Biochemist: A lone tyrosine sits among the arginines and glutamates of this site on a bacterial molybdenum cofactor carrier.

The target sequence is MTLPLRRVISGGQTGVDRGALDAAIAASFPHGGMCPRERRAEDGPIPERYDLTESGSPEYPIRTERNVADADATLILTVGAPTGGTRLTVSIARRLARPLRIVDLDEDGEAAADVVAWIHETGIGILNVAGPRESGVPGIAERAEAFMSDVLARLGDPIP

The starting minibinder, 63 residues long, is NEELEIFIEDLLDEFEDFLKDSEAMAKAKGKKGTSGASKEEVIEFKKWMVRLILEEIAELEAQ

This is the structural model for those sequences.
Amino acid sequence: MTLPLRRVISGGQTGVDRGALDAAIAASFPHGGMCPRERRAEDGPIPERYDLTESGSPEYPIRTERNVADADATLILTVGAPTGGTRLTVSIARRLARPLRIVDLDEDGEAAADVVAWIHETGIGILNVAGPRESGVPGIAERAEAFMSDVLARLGDPIP
Amino acid sequence: NEELEIFIEDLLDEFEDFLKDSEAMAKAKGKKGTSGASKEEVIEFKKWMVRLILEEIAELEAQ
Repeated sequence: MTLPLRRVISGGQTGVDRGALDAAIAASFPHGGMCPRERRAEDGPIPERYDLTESGSPEYPIRTERNVADADATLILTVGAPTGGTRLTVSIARRLARPLRIVDLDEDGEAAADVVAWIHETGIGILNVAGPRESGVPGIAERAEAFMSDVLARLGDPIP
Repeated sequence: NEELEIFIEDLLDEFEDFLKDSEAMAKAKGKKGTSGASKEEVIEFKKWMVRLILEEIAELEAQ
């Protein structure tokens, strides 16, 4: 048992961001992250149950860069290749030389186990999770929540 | 320059999302039939995009 995951963070946007935080909350697992000024999101202000800190700026990439920099690694959950804001997040993680894993939710049924192994091998304590907003990939929040719930459940298992 | 073009396209997508989300934010605050982002907010976002583009250019020049 090395340093286990201690916190899941995101930017609080709909879609993958929200799904990851919902998974953490449902598992009673610490969560957090930076969100834009006024808790901006496509569905209005981010609900207060999400324990997020405002970046002071309305620009989404500013809070994204903070989350990438504040985390030990970034996990991208996507359908197909990253585009738009998700591709910007990939670029930021690479420039900051932060570990990065991209999971296509339409692929590989063993991806959650692979993510768990990656978390252990890399020694990730704070994981930033990013991906498309709900309007860009309808249904993605529920899928991200299911994926992250699986990851968190596996992390709670004893290592043989 | 291809990398720069993609970077700019992604920033423009972020700006369009900002404008759409500003309408949702205004509605949640009870502003019926109101505009989205203020002129001040739009200018701030544009200034930030220009700064990021210049930083990207500087990084590409250093390669």

How do they meet?

Structural biologist: Every structure and outcome here is a computed prediction, with no binding measurements behind it. That tyrosine, target Y60, hydrogen bonds to D21 on the binder's first helix, which runs from target R87 and L88 past R133 to the loop around R40. The second helix reaches target P61, I62 and R95. Each variant is compared with the reference, the best design so far.

Biochemist: Does I6M/E56M strengthen the binder's hold?

Structural biologist: No, predicted binding stays roughly where it was. Methionine rests against target R87 as isoleucine does, and position 56 gives up only a glancing contact with target R95.

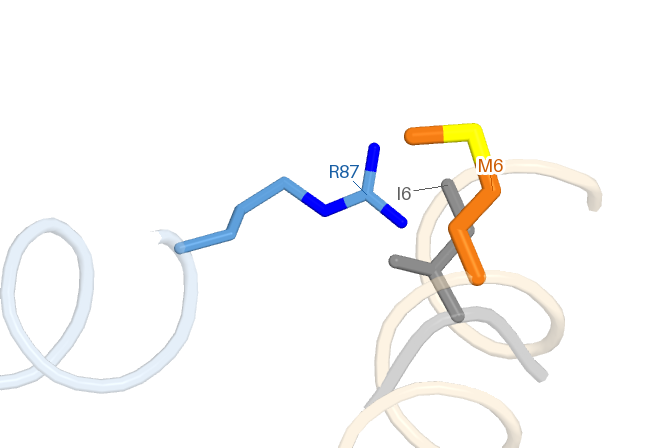
Binder substitution I6M beside target R87, with the old side chain gray, the new one orange and target residues blue. Only one of the repeated predictions is pictured each time, with dashes for its possible hydrogen bonds; a bond that most other predictions lack is treated as absent in the text.

Biochemist: Would F45M be preferred over the reference?

Structural biologist: No, neither is predicted to bind better. Both side chains lie against target E59, so the ring seems dispensable, although binder D21 loses its hydrogen bond to target Q13 and binder W48 leaves target P61.

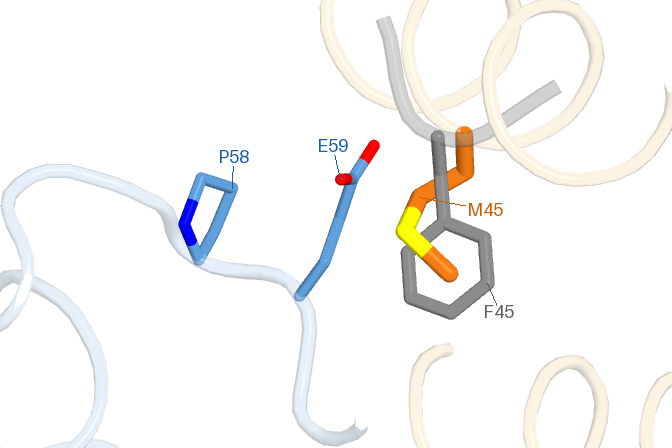
F45M with target P58 and E59.

Biochemist: Which way does D10P/E14K shift affinity?

Structural biologist: Neither way, by prediction. The binder loses its salt bridge to target R87 and hydrogen bonds to the backbone of target G84 and G85, while K14 approaches the like-charged target R63. Both new residues still touch target L88, and new contacts elsewhere, including binder F7 with target S91, may compensate.

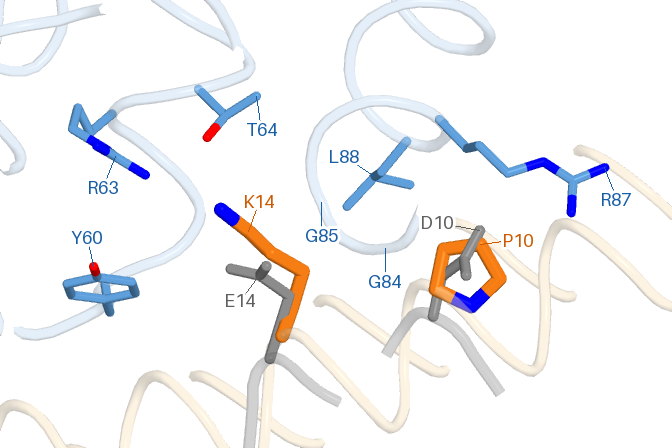
D10P/E14K with target R63, G84, G85, R87 and L88.

Biochemist: Is K46L/E56H a stronger binder, a weaker one, or no change?

Structural biologist: No predicted change. Position 46 stays clear of the target either way, and histidine drops only the faint touch on target R95. A few first-helix contacts also go, at no apparent cost.

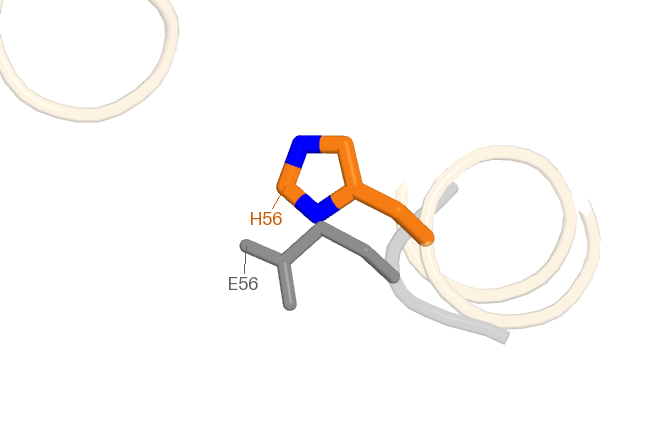
E56H, with the old binder laid onto the new pose and no target residue close enough to draw.

Biochemist: Is E56Y alone worth it?

Structural biologist: Not for binding; no change is expected. Tyrosine only grazes target R95, like the glutamate, so its ring finds little to hold.

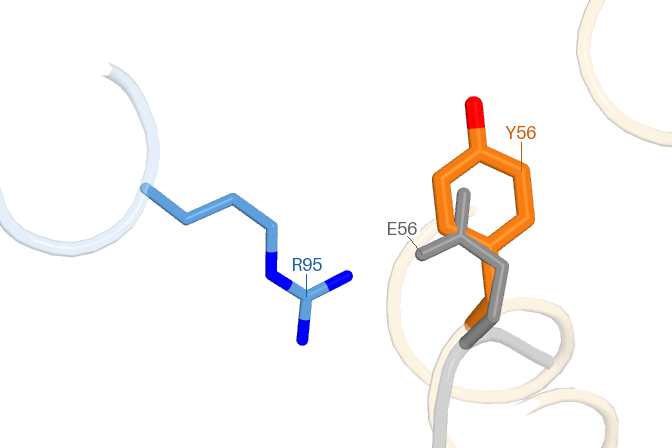
E56Y with target R95.

Biochemist: Does D10W/E59W undermine what the reference does well?

Structural biologist: Yes, predicted binding falls. Binder W10 reaches target S91 but gives up the R87 salt bridge and G84 hydrogen bond, and binder I6 and F7 lose their contacts. Binder W59 trades a salt bridge with target R95 for a light brush against R94 and R95. Either tryptophan could be responsible.

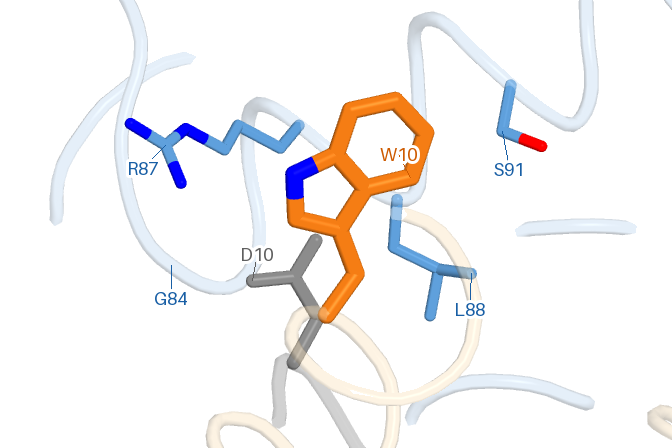
D10W with target G84, R87, L88 and S91.

Biochemist: Does D17L tighten the grip?

Structural biologist: No, the modelled grip is about the same. Leucine keeps contact with target R133 without the salt bridge. A new bridge from binder R51 to target E65 may offset that.

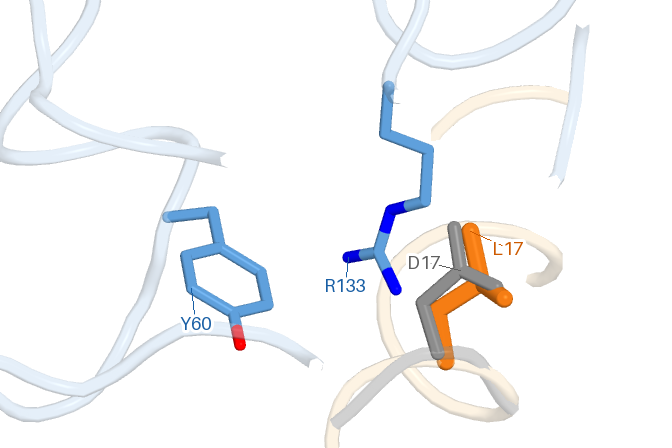
D17L with target Y60 and R133.

Biochemist: Would D17N be preferred, then?

Structural biologist: No, the prediction favors neither. Asparagine also sits against target R133 without a salt bridge. The charge at 17 looks optional, perhaps because binder D21 pairs with the same arginine.

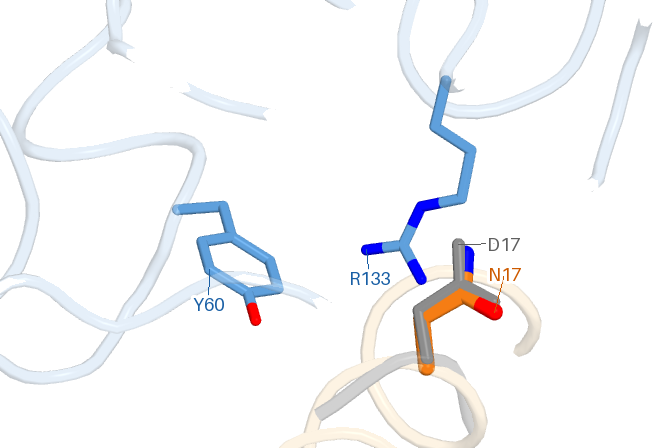
D17N with target Y60 and R133.

Biochemist: Where does M25F move affinity?

Structural biologist: Downward; it is predicted to drop. Phenylalanine meets the same target residues as methionine: E38, R40, G44 and P45. However, binder F18 loses target R40, and binder D21 loses target Q13 and A41. The rigid ring may wedge its neighbors away from this loop.

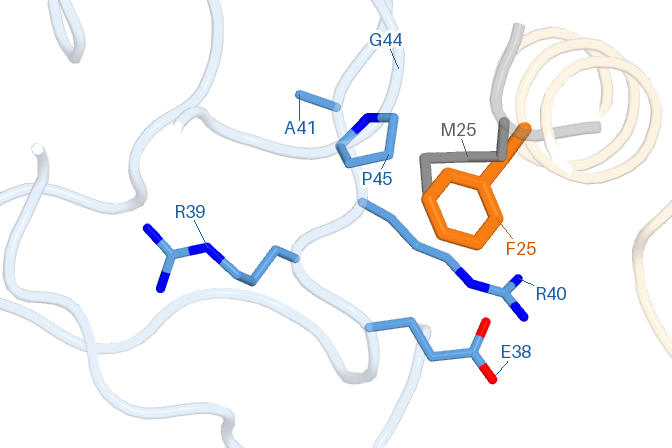
M25F with target E38, R40, A41, G44 and P45.

Biochemist: Stronger, weaker or no change for the binder's E59F?

Structural biologist: Stronger, as predicted binding goes. The salt bridge to target R95 gives way to a ring lying against R94 and R95, and binder E14 gains contact with target Y60. Arginine offers a long aliphatic stem and a flat charged head, both plausible partners for a ring. Tryptophan only brushes them in the earlier pair, so fit probably matters. E59F enters the reference.

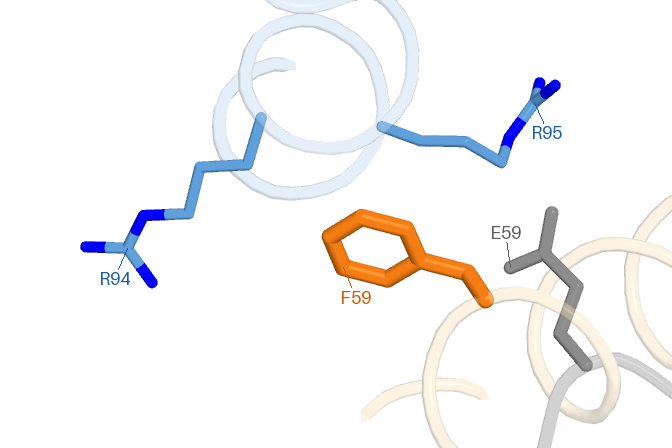
E59F with target R94 and R95.

Biochemist: Is L52K worth making?

Structural biologist: Probably, yes; a gain in binding is predicted. Leucine touches target P61, whereas lysine has no lasting partner, so the benefit looks indirect. Binder W48 regains target P61, binder E14 regains target L88, and binder E56 forms a salt bridge with target R95, though a few other contacts go. The second helix may settle differently. L52K is carried forward with E59F.

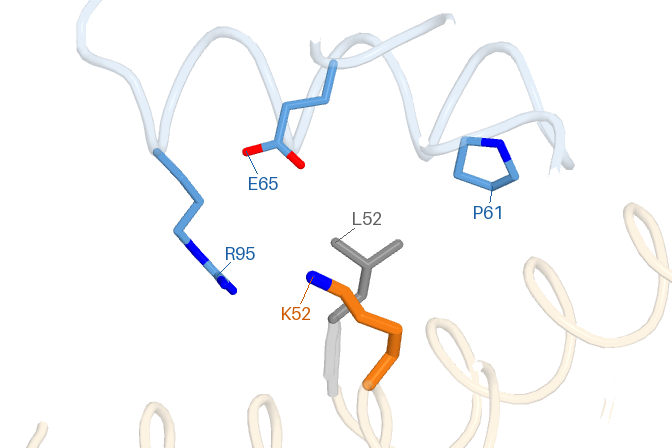
L52K with target P61, E65 and R95.

Biochemist: Does F18I/K20R undercut the new reference?

Structural biologist: Yes, severely, according to the prediction. Binder F18 lies against target R40 and P58, but isoleucine meets target E59 and Y60 instead. Binder R20 loses the lysine's hydrogen bond to target S135 and stays near the like-charged R133. Binder E41 also loses its bridge to target R40. I suspect the missing ring, but the substitutions aren't separated.

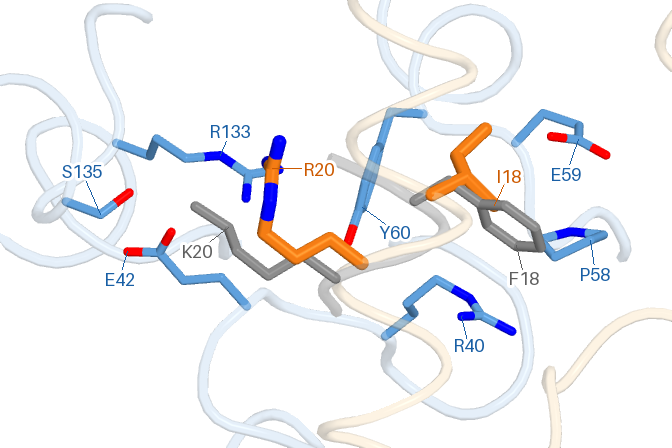
F18I/K20R with target R40, P58, E59, Y60, R133 and S135.

Biochemist: Does E23K/M25L strengthen binding?

Structural biologist: No, computed binding holds about level. Position 23 is off the interface. Leucine keeps target E38 and P45 while releasing R40 and G44, so this spot seems to accept a compact aliphatic side chain more readily than a ring.

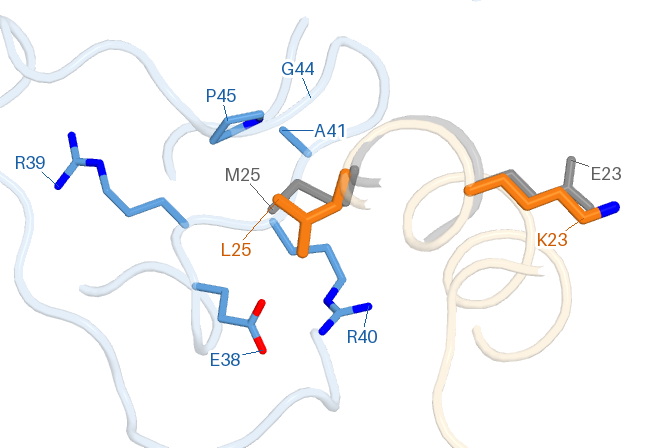
E23K/M25L with target E38, R40, G44 and P45.

Biochemist: Would E44F be preferred to the reference?

Structural biologist: No, the reference is predicted to bind better. Phenylalanine replaces an awkward charge near target E59 with direct contact, which sounds helpful, so the contacts don't readily explain it. One possibility is that the glutamate matters for its bridge to target R37, which comes and goes between models.

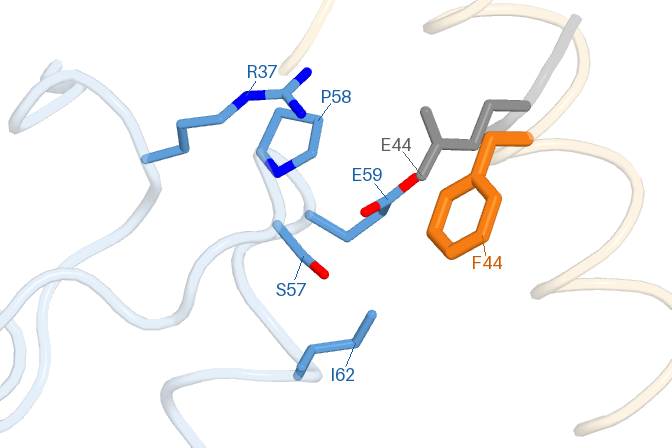
E44F with target R37, P58, E59 and I62.

Biochemist: In which direction does L54E take affinity?

Structural biologist: Neither; it is predicted to be unchanged. Both leucine and glutamate stay off the target. Binder E44's bridge to target R37 reappears, without evident gain.

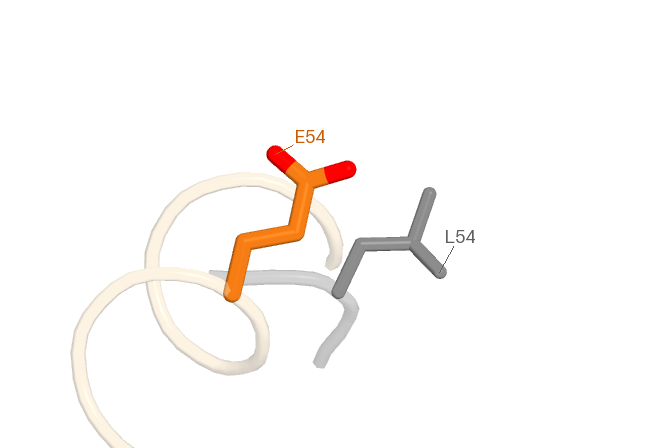
L54E, with no target residue close enough to draw.

Biochemist: Which bin for A24D: stronger, weaker or no change?

Structural biologist: Much weaker, in the prediction. Alanine skims target A41, E42 and G44. Aspartate skims only E42, and binder D21 loses its bond to target Q13. That bond also vanishes in harmless variants, so the likelier cause is a larger, negative side chain beside a target glutamate.

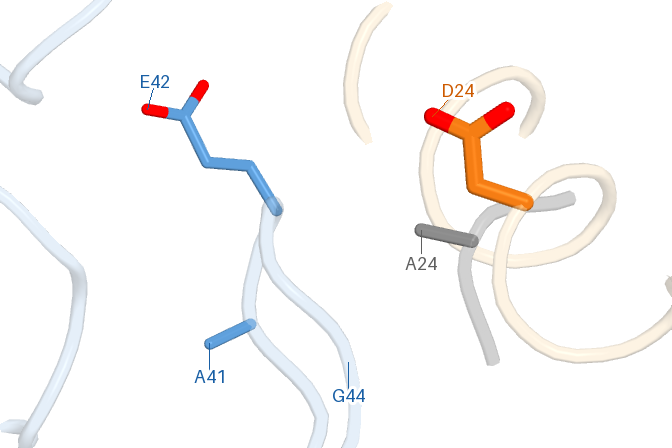
A24D with target A41, E42 and G44.

Biochemist: And D10H, is that worthwhile?

Structural biologist: Probably not; predicted binding falls steeply. Histidine keeps the hydrogen bond to target G84 and adds contact with T83, but the R87 salt bridge goes. Charge alone can't explain it, since the proline variant loses that bridge harmlessly, albeit alongside E14K. Both the histidine and tryptophan variants part binder I6 from target R87, which suggests that aromatic bulk fits poorly here.

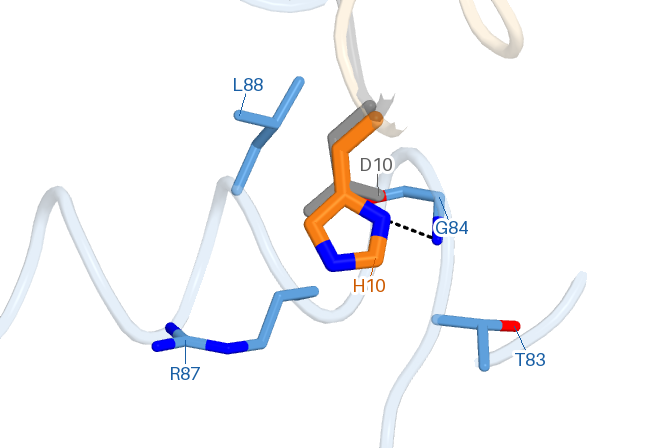
D10H with target T83, G84, R87 and L88.

Biochemist: Does K32P/T34S undermine the reference?

Structural biologist: No, it builds on it, with better predicted binding. Both positions lie in the loop between the binder's helices, and neither holds the target before or after, so contacts offer no explanation. Proline might stiffen the loop, but neither substitution can be credited alone. Both are kept.

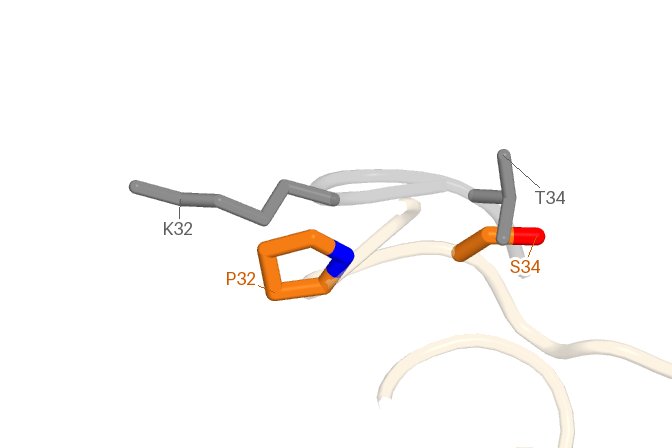
K32P/T34S, with no target residue close enough to draw.

Biochemist: Which design comes out best overall?

Structural biologist: The one carrying K32P/T34S/L52K/E59F. It is predicted to bind far better than the start, and its interface is modelled with confidence.

Its sequence is NEELEIFIEDLLDEFEDFLKDSEAMAKAKGKPGSSGASKEEVIEFKKWMVRKILEEIAFLEAQ

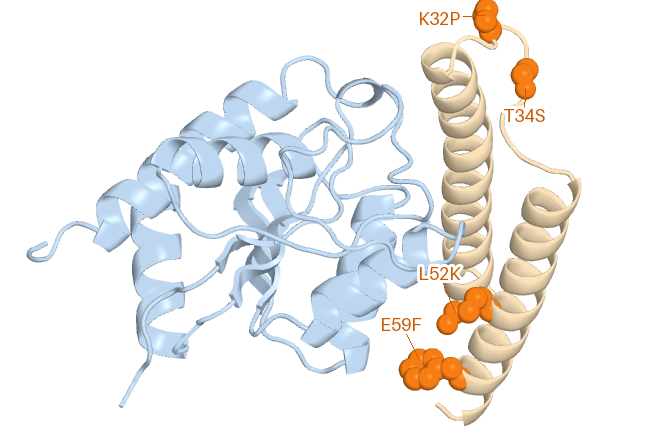
The final complex, with the target pale blue, the binder pale orange and side chains that differ from the start as orange spheres.

Biochemist: So what does this target want from a binder?

Structural biologist: The predictions favor an acidic first helix with well-fitted hydrophobic side chains. Binder D10 pairs with target R87 and the G84 backbone, while binder F7 and E14 cover target L88. Binder D21 links target Q13, Y60 and R133, though it is never varied. Around target R40, the favored binder residues are an aromatic F18, a small A24 and an aliphatic methionine or leucine at 25, with S22 and E41 as polar partners.

On the second helix, they favor glutamate at 44 near target R37, the unvaried W48 over target P61 and I62, lysine over leucine at 52, and phenylalanine at 59 against target R95. The loop does better with P32 and S34 together. Binder positions 17, 45, 54 and 56 tolerate the changes tried. The things to avoid, on these predictions, are aromatic rings at 10, 25 and 44, an acid at 24, and the combination F18I/K20R.